# Side-chain swaps in a nanobody designed against ferredoxin

The target was a ferredoxin, a small iron-sulfur protein that carries electrons. Its site was a largely nonpolar patch of loops and helices with an acidic edge.

Target sequence: MKIIHSVEKCIGCGLCASICPDFWEMEDNDNKAHLKGQKSETEEEKEIIEESCAKEAAESCPVQAIEIL

Starting nanobody (VHH) sequence: QVQLVEYGGGSVQAGGYLRLSCVASGSDSSFIYMGWYRQAPGKERELVASILNNGRKNYADSVKGRFTISRDNAKNTVYLQMNSLKPEDTAVYYCAAAPEDSRGRLYWGQGTQVTVSS

The predicted pose of the binder on its target:
Amino acid sequence: MKIIHSVEKCIGCGLCASICPDFWEMEDNDNKAHLKGQKSETEEEKEIIEESCAKEAAESCPVQAIEIL
Amino acid sequence: QVQLVEYGGGSVQAGGYLRLSCVASGSDSSFIYMGWYRQAPGKERELVASILNNGRKNYADSVKGRFTISRDNAKNTVYLQMNSLKPEDTAVYYCAAAPEDSRGRLYWGQGTQVTVSS
Repeated sequence: MKIIHSVEKCIGCGLCASICPDFWEMEDNDNKAHLKGQKSETEEEKEIIEESCAKEAAESCPVQAIEIL
Repeated sequence: QVQLVEYGGGSVQAGGYLRLSCVASGSDSSFIYMGWYRQAPGKERELVASILNNGRKNYADSVKGRFTISRDNAKNTVYLQMNSLKPEDTAVYYCAAAPEDSRGRLYWGQGTQVTVSS
């Protein structure tokens, strides 16, 4: 399964990084959340085996920037 | 034009309580996100609690069971009830909010100092 994160939609609230620090981190340059190790301005993807905390992060995102496919 | 003003900060002894409020103005639309953040000296700002316009709440692990977030949509006001305060809760507390048409932007208040003495 795959996480899709729209960095363009992100408002920088930090909620996903608080709920799921295994996958998300806040970036100081743009004040937005990114999948760890990524710095895209538009969209990021990560292959995962299990949803883990990513489901809660996606459900909690106020702008629905996170999908799990 | 969005303005956020925090109220309710101050000094209290450990084990005490404080209630913060934040009044948001300057938007024609409702706020999809309202939250409280804090920053202690020498530390990074951290999310404390958040609440969505649909009532969904989230808390940092360090405050779960002690802090309660709530909002009054008619007044565009968010509250943080802080119980069982500890010296480690000492920080500047910031309100943040995003309107429904935020274009990927949070607005921030100027902050209010909370000091918890042992």

The site comprised target Ile11, Gly12, Cys13, Gly14, Pro62 and Val63 in loops, and Leu15, Ser18, Ile19, Glu56, Glu59 and Ser60 in helices. Numbering is sequential along each chain and follows no antibody scheme. All structures and binding outcomes described here were computed, not measured.

In the starting model, binder Tyr33 in CDR1 lay against target Ile11, Cys13 and Pro62. From the binder's framework, Tyr37 contacted target Cys13 and hydrogen-bonded to its backbone, while Leu47 met target Leu15. In CDR2, Leu52 rested on target Pro62, Arg56 engaged target Glu59 and Ser60, and Asn58 met target Leu15 and Ile19. Leu106 in CDR3 covered target Ile11 and Cys13. This nanobody was the first working design, the one on which swaps were made and against which they were judged.

## 1. Ser50 to Tyr

Here Ser50 to Tyr was predicted to lower binding. The CDR2 serine had only grazed target Leu15, and with tyrosine the binder could not be placed reliably. The position may have lacked room for an aromatic ring. Ser50 was retained.

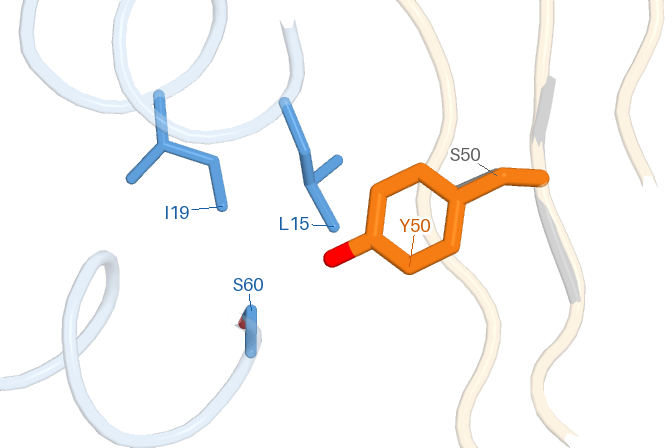
Ser50 to Tyr, overlaid on the earlier pose near target Leu15, Ile19 and Ser60, with the old side chain gray, the new one orange and target residues blue. Throughout, dashed lines are the polar contacts of just the one model drawn; the text goes by what most predictions agree on, which may be fewer bonds.

## 2. Ser50 to Glu and Gly104 to Pro

With Ser50 to Glu and Gly104 to Pro, binding was expected to be severely compromised. Binder Ser50 had lightly touched target Leu15, and Gly104 in CDR3 had skimmed target Lys9, Cys10 and Ile11. No dependable complex emerged, so this design alone could not show which swap was responsible. Neither was carried forward.

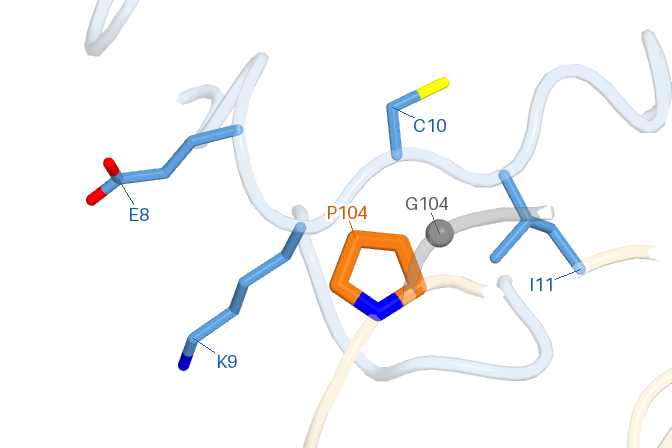
Gly104 to Pro beside target Glu8, Lys9, Cys10 and Ile11.

## 3. Gly104 to Arg

The design carrying Gly104 to Arg roughly matched the working design in predicted binding. The arginine made only glancing contact with target Lys9 and Ile11. Elsewhere, binder Tyr33 and Leu106 lost their packing against target Ile11, and binder Arg56 lost its salt bridge to target Glu59. The contacts did not explain why these losses cost so little. Gly104 stayed.

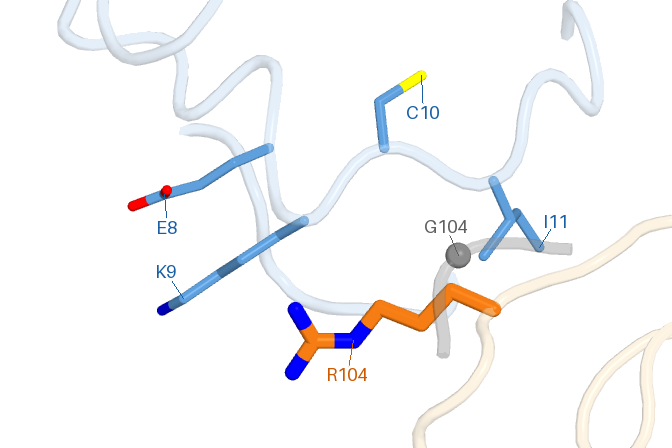
Gly104 to Arg beside target Glu8, Lys9, Cys10 and Ile11.

## 4. Tyr33 to Phe

Against the working design, Tyr33 to Phe was computed to be about equivalent. Phenylalanine covered target Ile11, Cys13 and Pro62 just as tyrosine had. This suggested that the ring did the work on this nonpolar surface and that the hydroxyl was dispensable. The working design was unchanged.

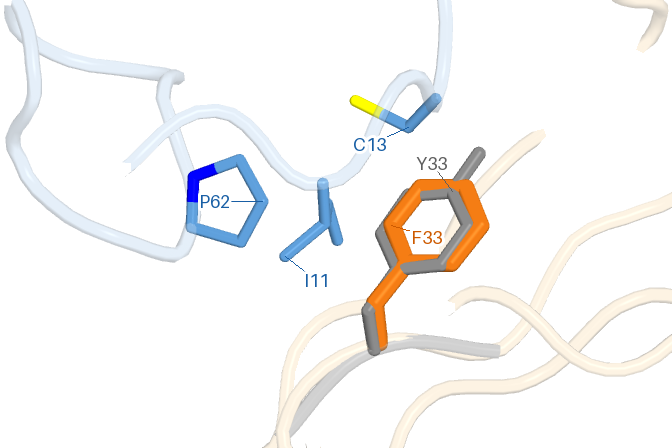
Tyr33 to Phe with target Ile11, Cys13 and Pro62.

## 5. Asn58 to Met and Leu106 to Tyr

Here Asn58 to Met with Leu106 to Tyr lowered predicted binding. The asparagine had lain against target Leu15 and Ile19, and the leucine against target Ile11 and Cys13. The new model was too uncertain to supply contacts. Either larger side chain may have fitted poorly, and both were set aside.

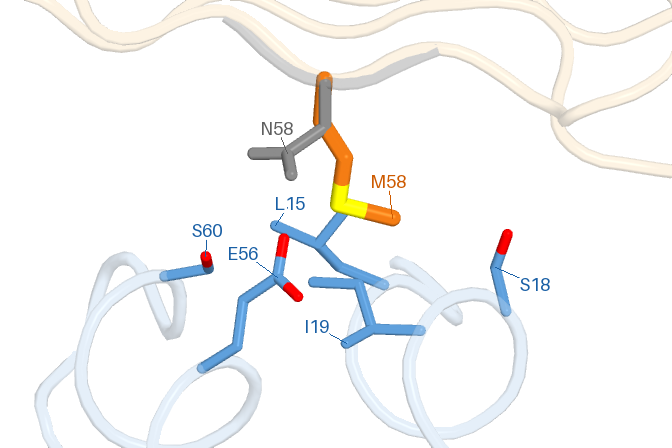
Asn58 to Met, overlaid on the earlier pose, with target Leu15, Ser18, Ile19, Glu56 and Ser60.

## 6. Tyr33 to Phe and Asn58 to Tyr

With Tyr33 to Phe and Asn58 to Tyr, binding was expected to improve greatly. Binder Tyr58 kept the contacts with target Leu15 and Ile19 and extended to Ser18. Binder Phe33 held on to target Ile11, Cys13 and Pro62 and added Leu15.

Because Phe33 alone had been neutral, the gain probably depended on Tyr58, although the two may have cooperated. A broad, flat ring plausibly covered the nonpolar face of the target helix better than a short amide. Both swaps entered the working design.

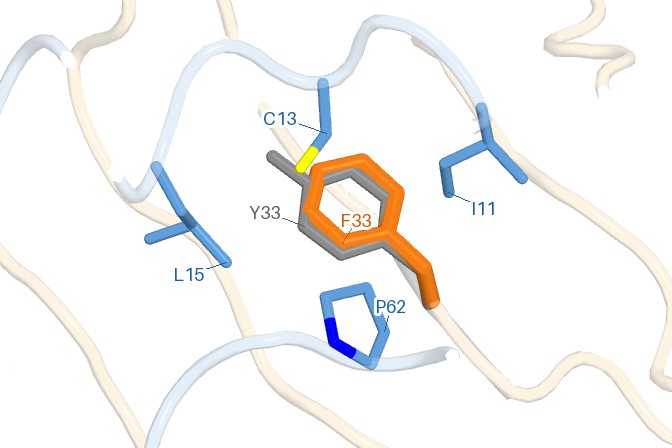
Tyr33 to Phe with target Ile11, Cys13, Leu15 and Pro62.

## 7. Gly104 to Pro

The design carrying Gly104 to Pro outperformed the working design in predicted binding. Glycine had brushed target Glu8, Lys9, Cys10, Ile11 and Lys32, whereas proline settled against Ile11. Binder Phe33 gave up its own packing on that residue.

Proline offers a compact nonpolar surface and restricts the backbone, and either property could have helped CDR3. The result also pointed to Glu50 as the likelier liability in design 2, though the background differed. Pro104 joined Phe33 and Tyr58 in the working design.

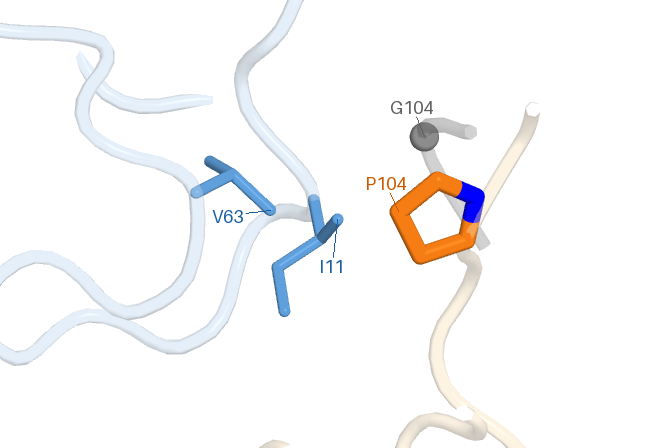
Gly104 to Pro, with the old binder overlaid on the new pose, near target Ile11 and Val63.

## 8. Leu52 to Tyr

Against the working design, Leu52 to Tyr gave much weaker predicted binding. The CDR2 leucine had rested on target Pro62. Tyrosine also reached target Leu15 and Ser60 and hydrogen-bonded to the Ser60 backbone. Meanwhile, binder Arg56 traded its salt bridge with target Glu59 for a hydrogen bond to that residue's backbone. Disturbing the charge pair may have cost more than the ring added. Leu52 was retained.

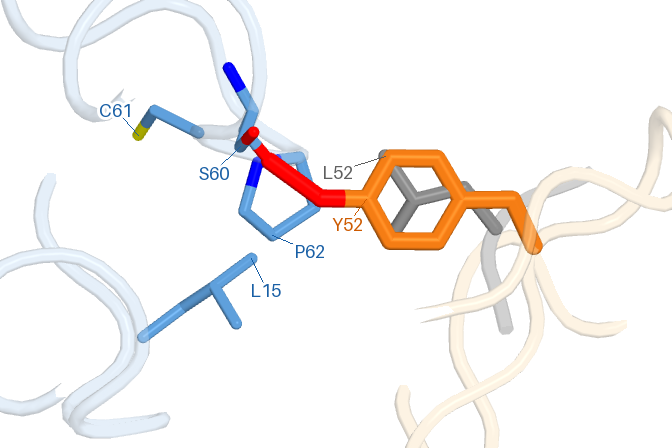
Leu52 to Tyr with target Leu15, Ser60, Cys61 and Pro62.

## 9. Pro104 to Thr and Leu106 to Asn

Here Pro104 to Thr with Leu106 to Asn sharply lowered predicted binding. Binder Pro104 had sat against target Ile11, while Leu106 by now only skirted target Ile11, Gly12 and Cys13. The variant had no trustworthy placement, perhaps because two polar side chains now faced a mostly nonpolar loop. Neither swap was kept.

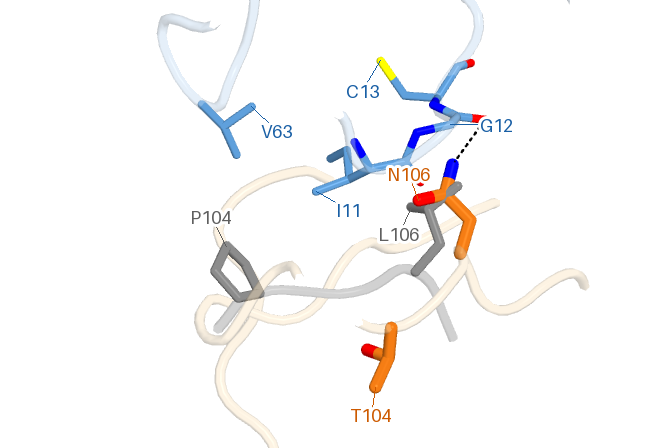
Pro104 to Thr and Leu106 to Asn with target Ile11, Gly12, Cys13 and Val63.

## 10. Ile32 to Trp and Tyr58 to Asn

With Ile32 to Trp and Tyr58 to Asn, binding was expected to suffer badly. Ile32 in CDR1 had contacted target Pro62, and binder Tyr58 had spanned target Leu15, Ser18 and Ile19. The new arrangement was uncertain. Restoring asparagine probably undid the gain of design 6, but the bulky tryptophan could also have interfered. Both swaps were dropped.

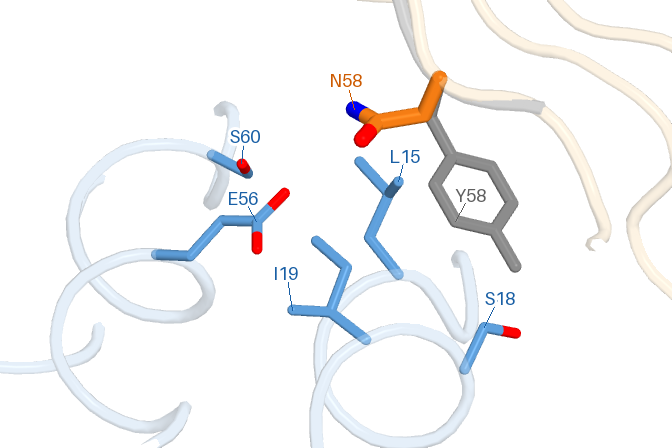
Tyr58 to Asn, overlaid on the earlier pose, with target Leu15, Ser18, Ile19, Glu56 and Ser60.

## 11. Phe33 to Leu and Tyr58 to Arg

The design carrying Phe33 to Leu and Tyr58 to Arg fell far below the working design in predicted binding. It removed one ring from target Cys13, Leu15 and Pro62 and another from target Leu15, Ser18 and Ile19, and it yielded no reliable complex. A smaller aliphatic group and a flexible cation may have been poor substitutes, though their effects could not be separated. Both rings were retained.

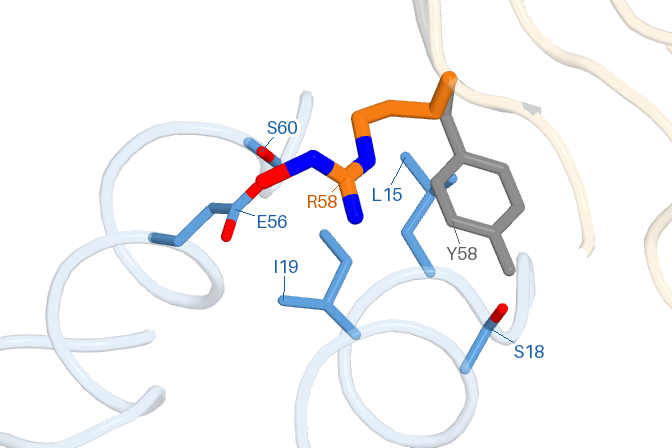
Tyr58 to Arg with target Leu15, Ser18, Ile19, Glu56 and Ser60.

## 12. Tyr58 to Asp and Pro104 to Val

Against the working design, Tyr58 to Asp with Pro104 to Val was computed to bind far more weakly. The swaps replaced the tyrosine on the target helix and the proline on target Ile11, and new contacts could not be assigned. Aspartate may have been ill suited to a nonpolar patch near target glutamates, while valine lacked proline's backbone constraint. Neither was adopted.

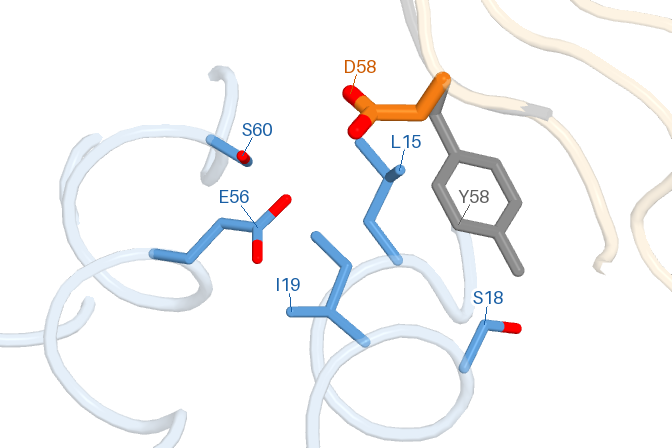
Tyr58 to Asp, overlaid on the earlier pose, with target Leu15, Ser18, Ile19, Glu56 and Ser60.

## 13. Leu106 to Phe

Here Leu106 to Phe greatly lowered predicted binding. Leucine had made only light contact with target Ile11, Gly12 and Cys13, whereas phenylalanine pressed against Ile11 and Cys13. The contacts did not explain the loss, and closer packing was evidently no guarantee of a better prediction. Leu106 stayed.

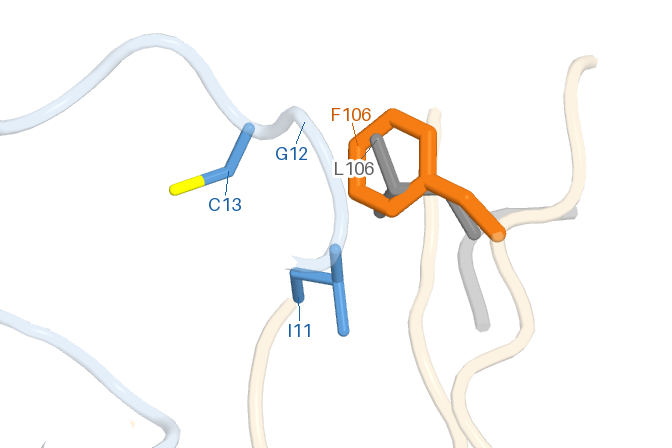
Leu106 to Phe with target Ile11, Gly12 and Cys13.

## 14. Arg56 to Ser and Leu106 to Ala

With Arg56 to Ser and Leu106 to Ala, binding was expected to be heavily compromised. Binder Arg56 had formed a salt bridge with target Glu59 and a hydrogen bond with target Ser60, and serine had neither its charge nor its reach. Alanine also offered less surface to the target loop around Gly12. No position for the binder was well supported, and either truncation could have been responsible. Both were discarded.

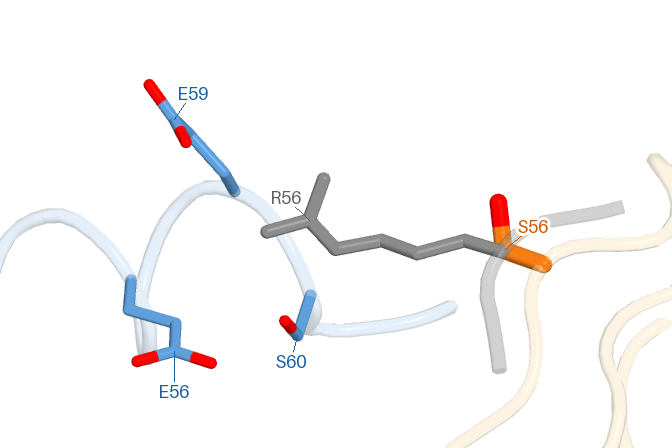
Arg56 to Ser with target Glu56, Glu59 and Ser60.

## 15. Pro104 to Glu

The design carrying Pro104 to Glu underperformed the working design in predicted binding. Proline's packing against target Ile11 dwindled to a marginal contact with glutamate. A flexible, charged side chain was probably a poorer partner for isoleucine than a rigid nonpolar ring. Pro104 was retained.

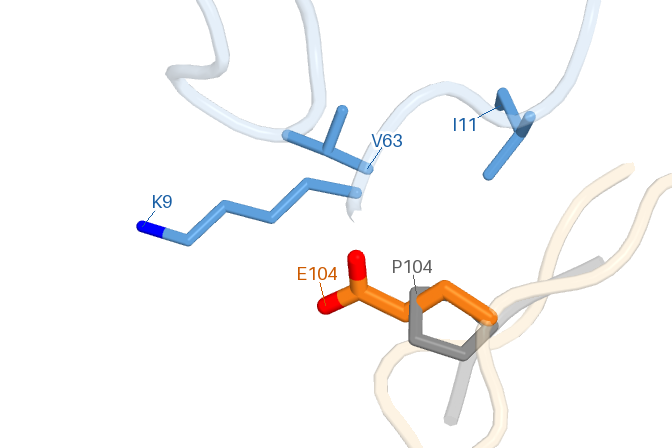
Pro104 to Glu with target Lys9, Ile11 and Val63.

## 16. Phe33 to Trp and Leu52 to Asn

Against the working design, Phe33 to Trp with Leu52 to Asn gave far weaker modelled binding. Tryptophan kept target Cys13 and Pro62 but exchanged Leu15 for Ile11. Asparagine only grazed target Ser60 and Pro62, where leucine had fitted against the proline.

Binder Leu106 gained packing on target Gly12, but binder Ile32 and Tyr37 lost theirs on target Pro62 and Cys13, respectively. The larger ring may have displaced its neighbours, or the polar swap may have loosened the hold on Pro62. Neither was kept.

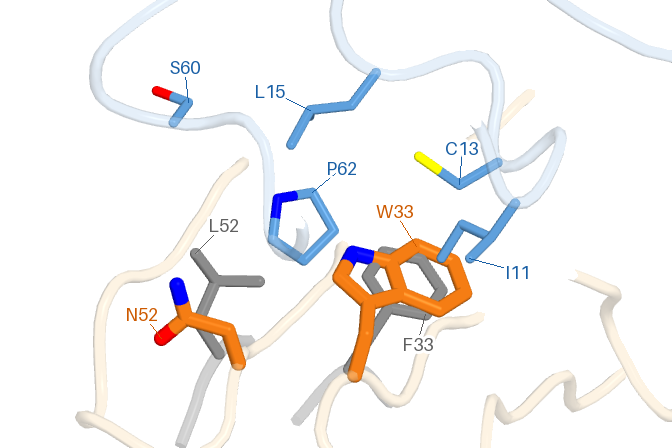
Phe33 to Trp and Leu52 to Asn with target Ile11, Cys13, Leu15, Ser60 and Pro62.

## 17. Tyr58 to Met and Arg105 to Trp

Here Tyr58 to Met with Arg105 to Trp steeply lowered predicted binding. The tyrosine had covered target Leu15, Ser18 and Ile19, while Arg105 in CDR3 had scarcely reached target Ile11. The resulting complex was too uncertain to interpret. Methionine, though nonpolar, may not have replaced a flat ring, but the tryptophan could not be excluded as the cause. The working design stood.

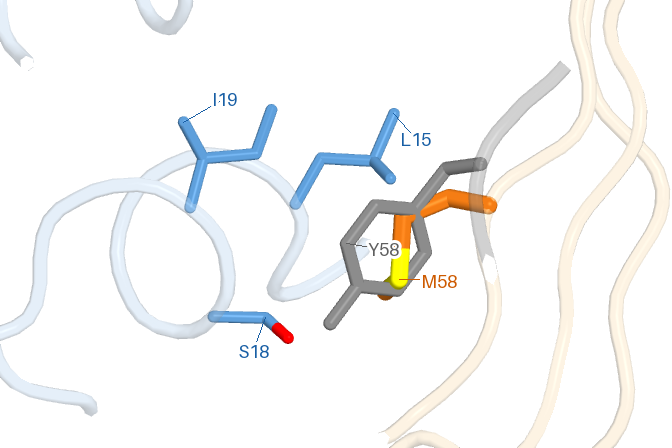
Tyr58 to Met with target Leu15, Ser18 and Ile19.

## 18. Leu106 to Gln

With Leu106 to Gln, binding was expected to be much reduced. In place of leucine's light contacts with target Ile11, Gly12 and Cys13, glutamine hydrogen-bonded to the Gly12 backbone, and binder Pro104 gained packing on target Lys9. These gains did not account for the outcome. Together with design 13, it suggested that both leucine's shape and its nonpolar character mattered. The swap was not kept.

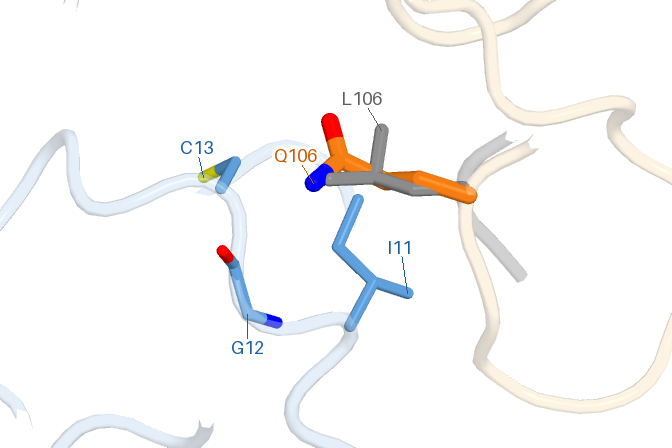
Leu106 to Gln with target Ile11, Gly12 and Cys13.

## The final design and what the target favored

The best overall was design 7, which carried Tyr33 to Phe, Asn58 to Tyr and Gly104 to Pro. Its predicted binding was far better than that of the starting nanobody, and its interface was modelled with confidence.

Final sequence: QVQLVEYGGGSVQAGGYLRLSCVASGSDSSFIFMGWYRQAPGKERELVASILNNGRKYYADSVKGRFTISRDNAKNTVYLQMNSLKPEDTAVYYCAAAPEDSRPRLYWGQGTQVTVSS

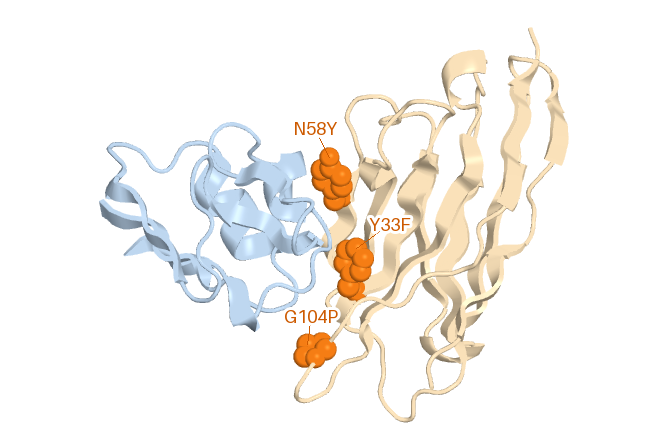
The final complex, with the target pale blue, the binder pale orange and the side chains that differ from the start as orange spheres.

The predictions favored closely fitted nonpolar cover for target Ile11, Cys13, Leu15, Ile19 and Pro62. On the binder, this meant tyrosine at 58 across the helix, a phenylalanine-sized ring at 33 among target Cys13, Leu15 and Pro62, and proline at 104 against target Ile11. Aliphatic binder residues completed the surface, with Ile32 and Leu52 on target Pro62 and Leu47 on target Leu15. Polar links ran from binder Tyr37 to the target Cys13 backbone and from the long, cationic binder Arg56 to target Glu59 and Ser60. Binder positions 32, 37, 47 and 56 were never varied alone, so their roles rested mainly on modelled contacts.

The predictions disfavored tyrosine at binder positions 50 and 52, glutamate at 104, and phenylalanine or glutamine in place of Leu106. Every design that gave up Tyr58 also fared far worse, although each carried a second swap. Added packing or a new hydrogen bond at 52 or 106 came with large predicted losses, so the favored choice was to keep both as leucine and to leave position 50 small.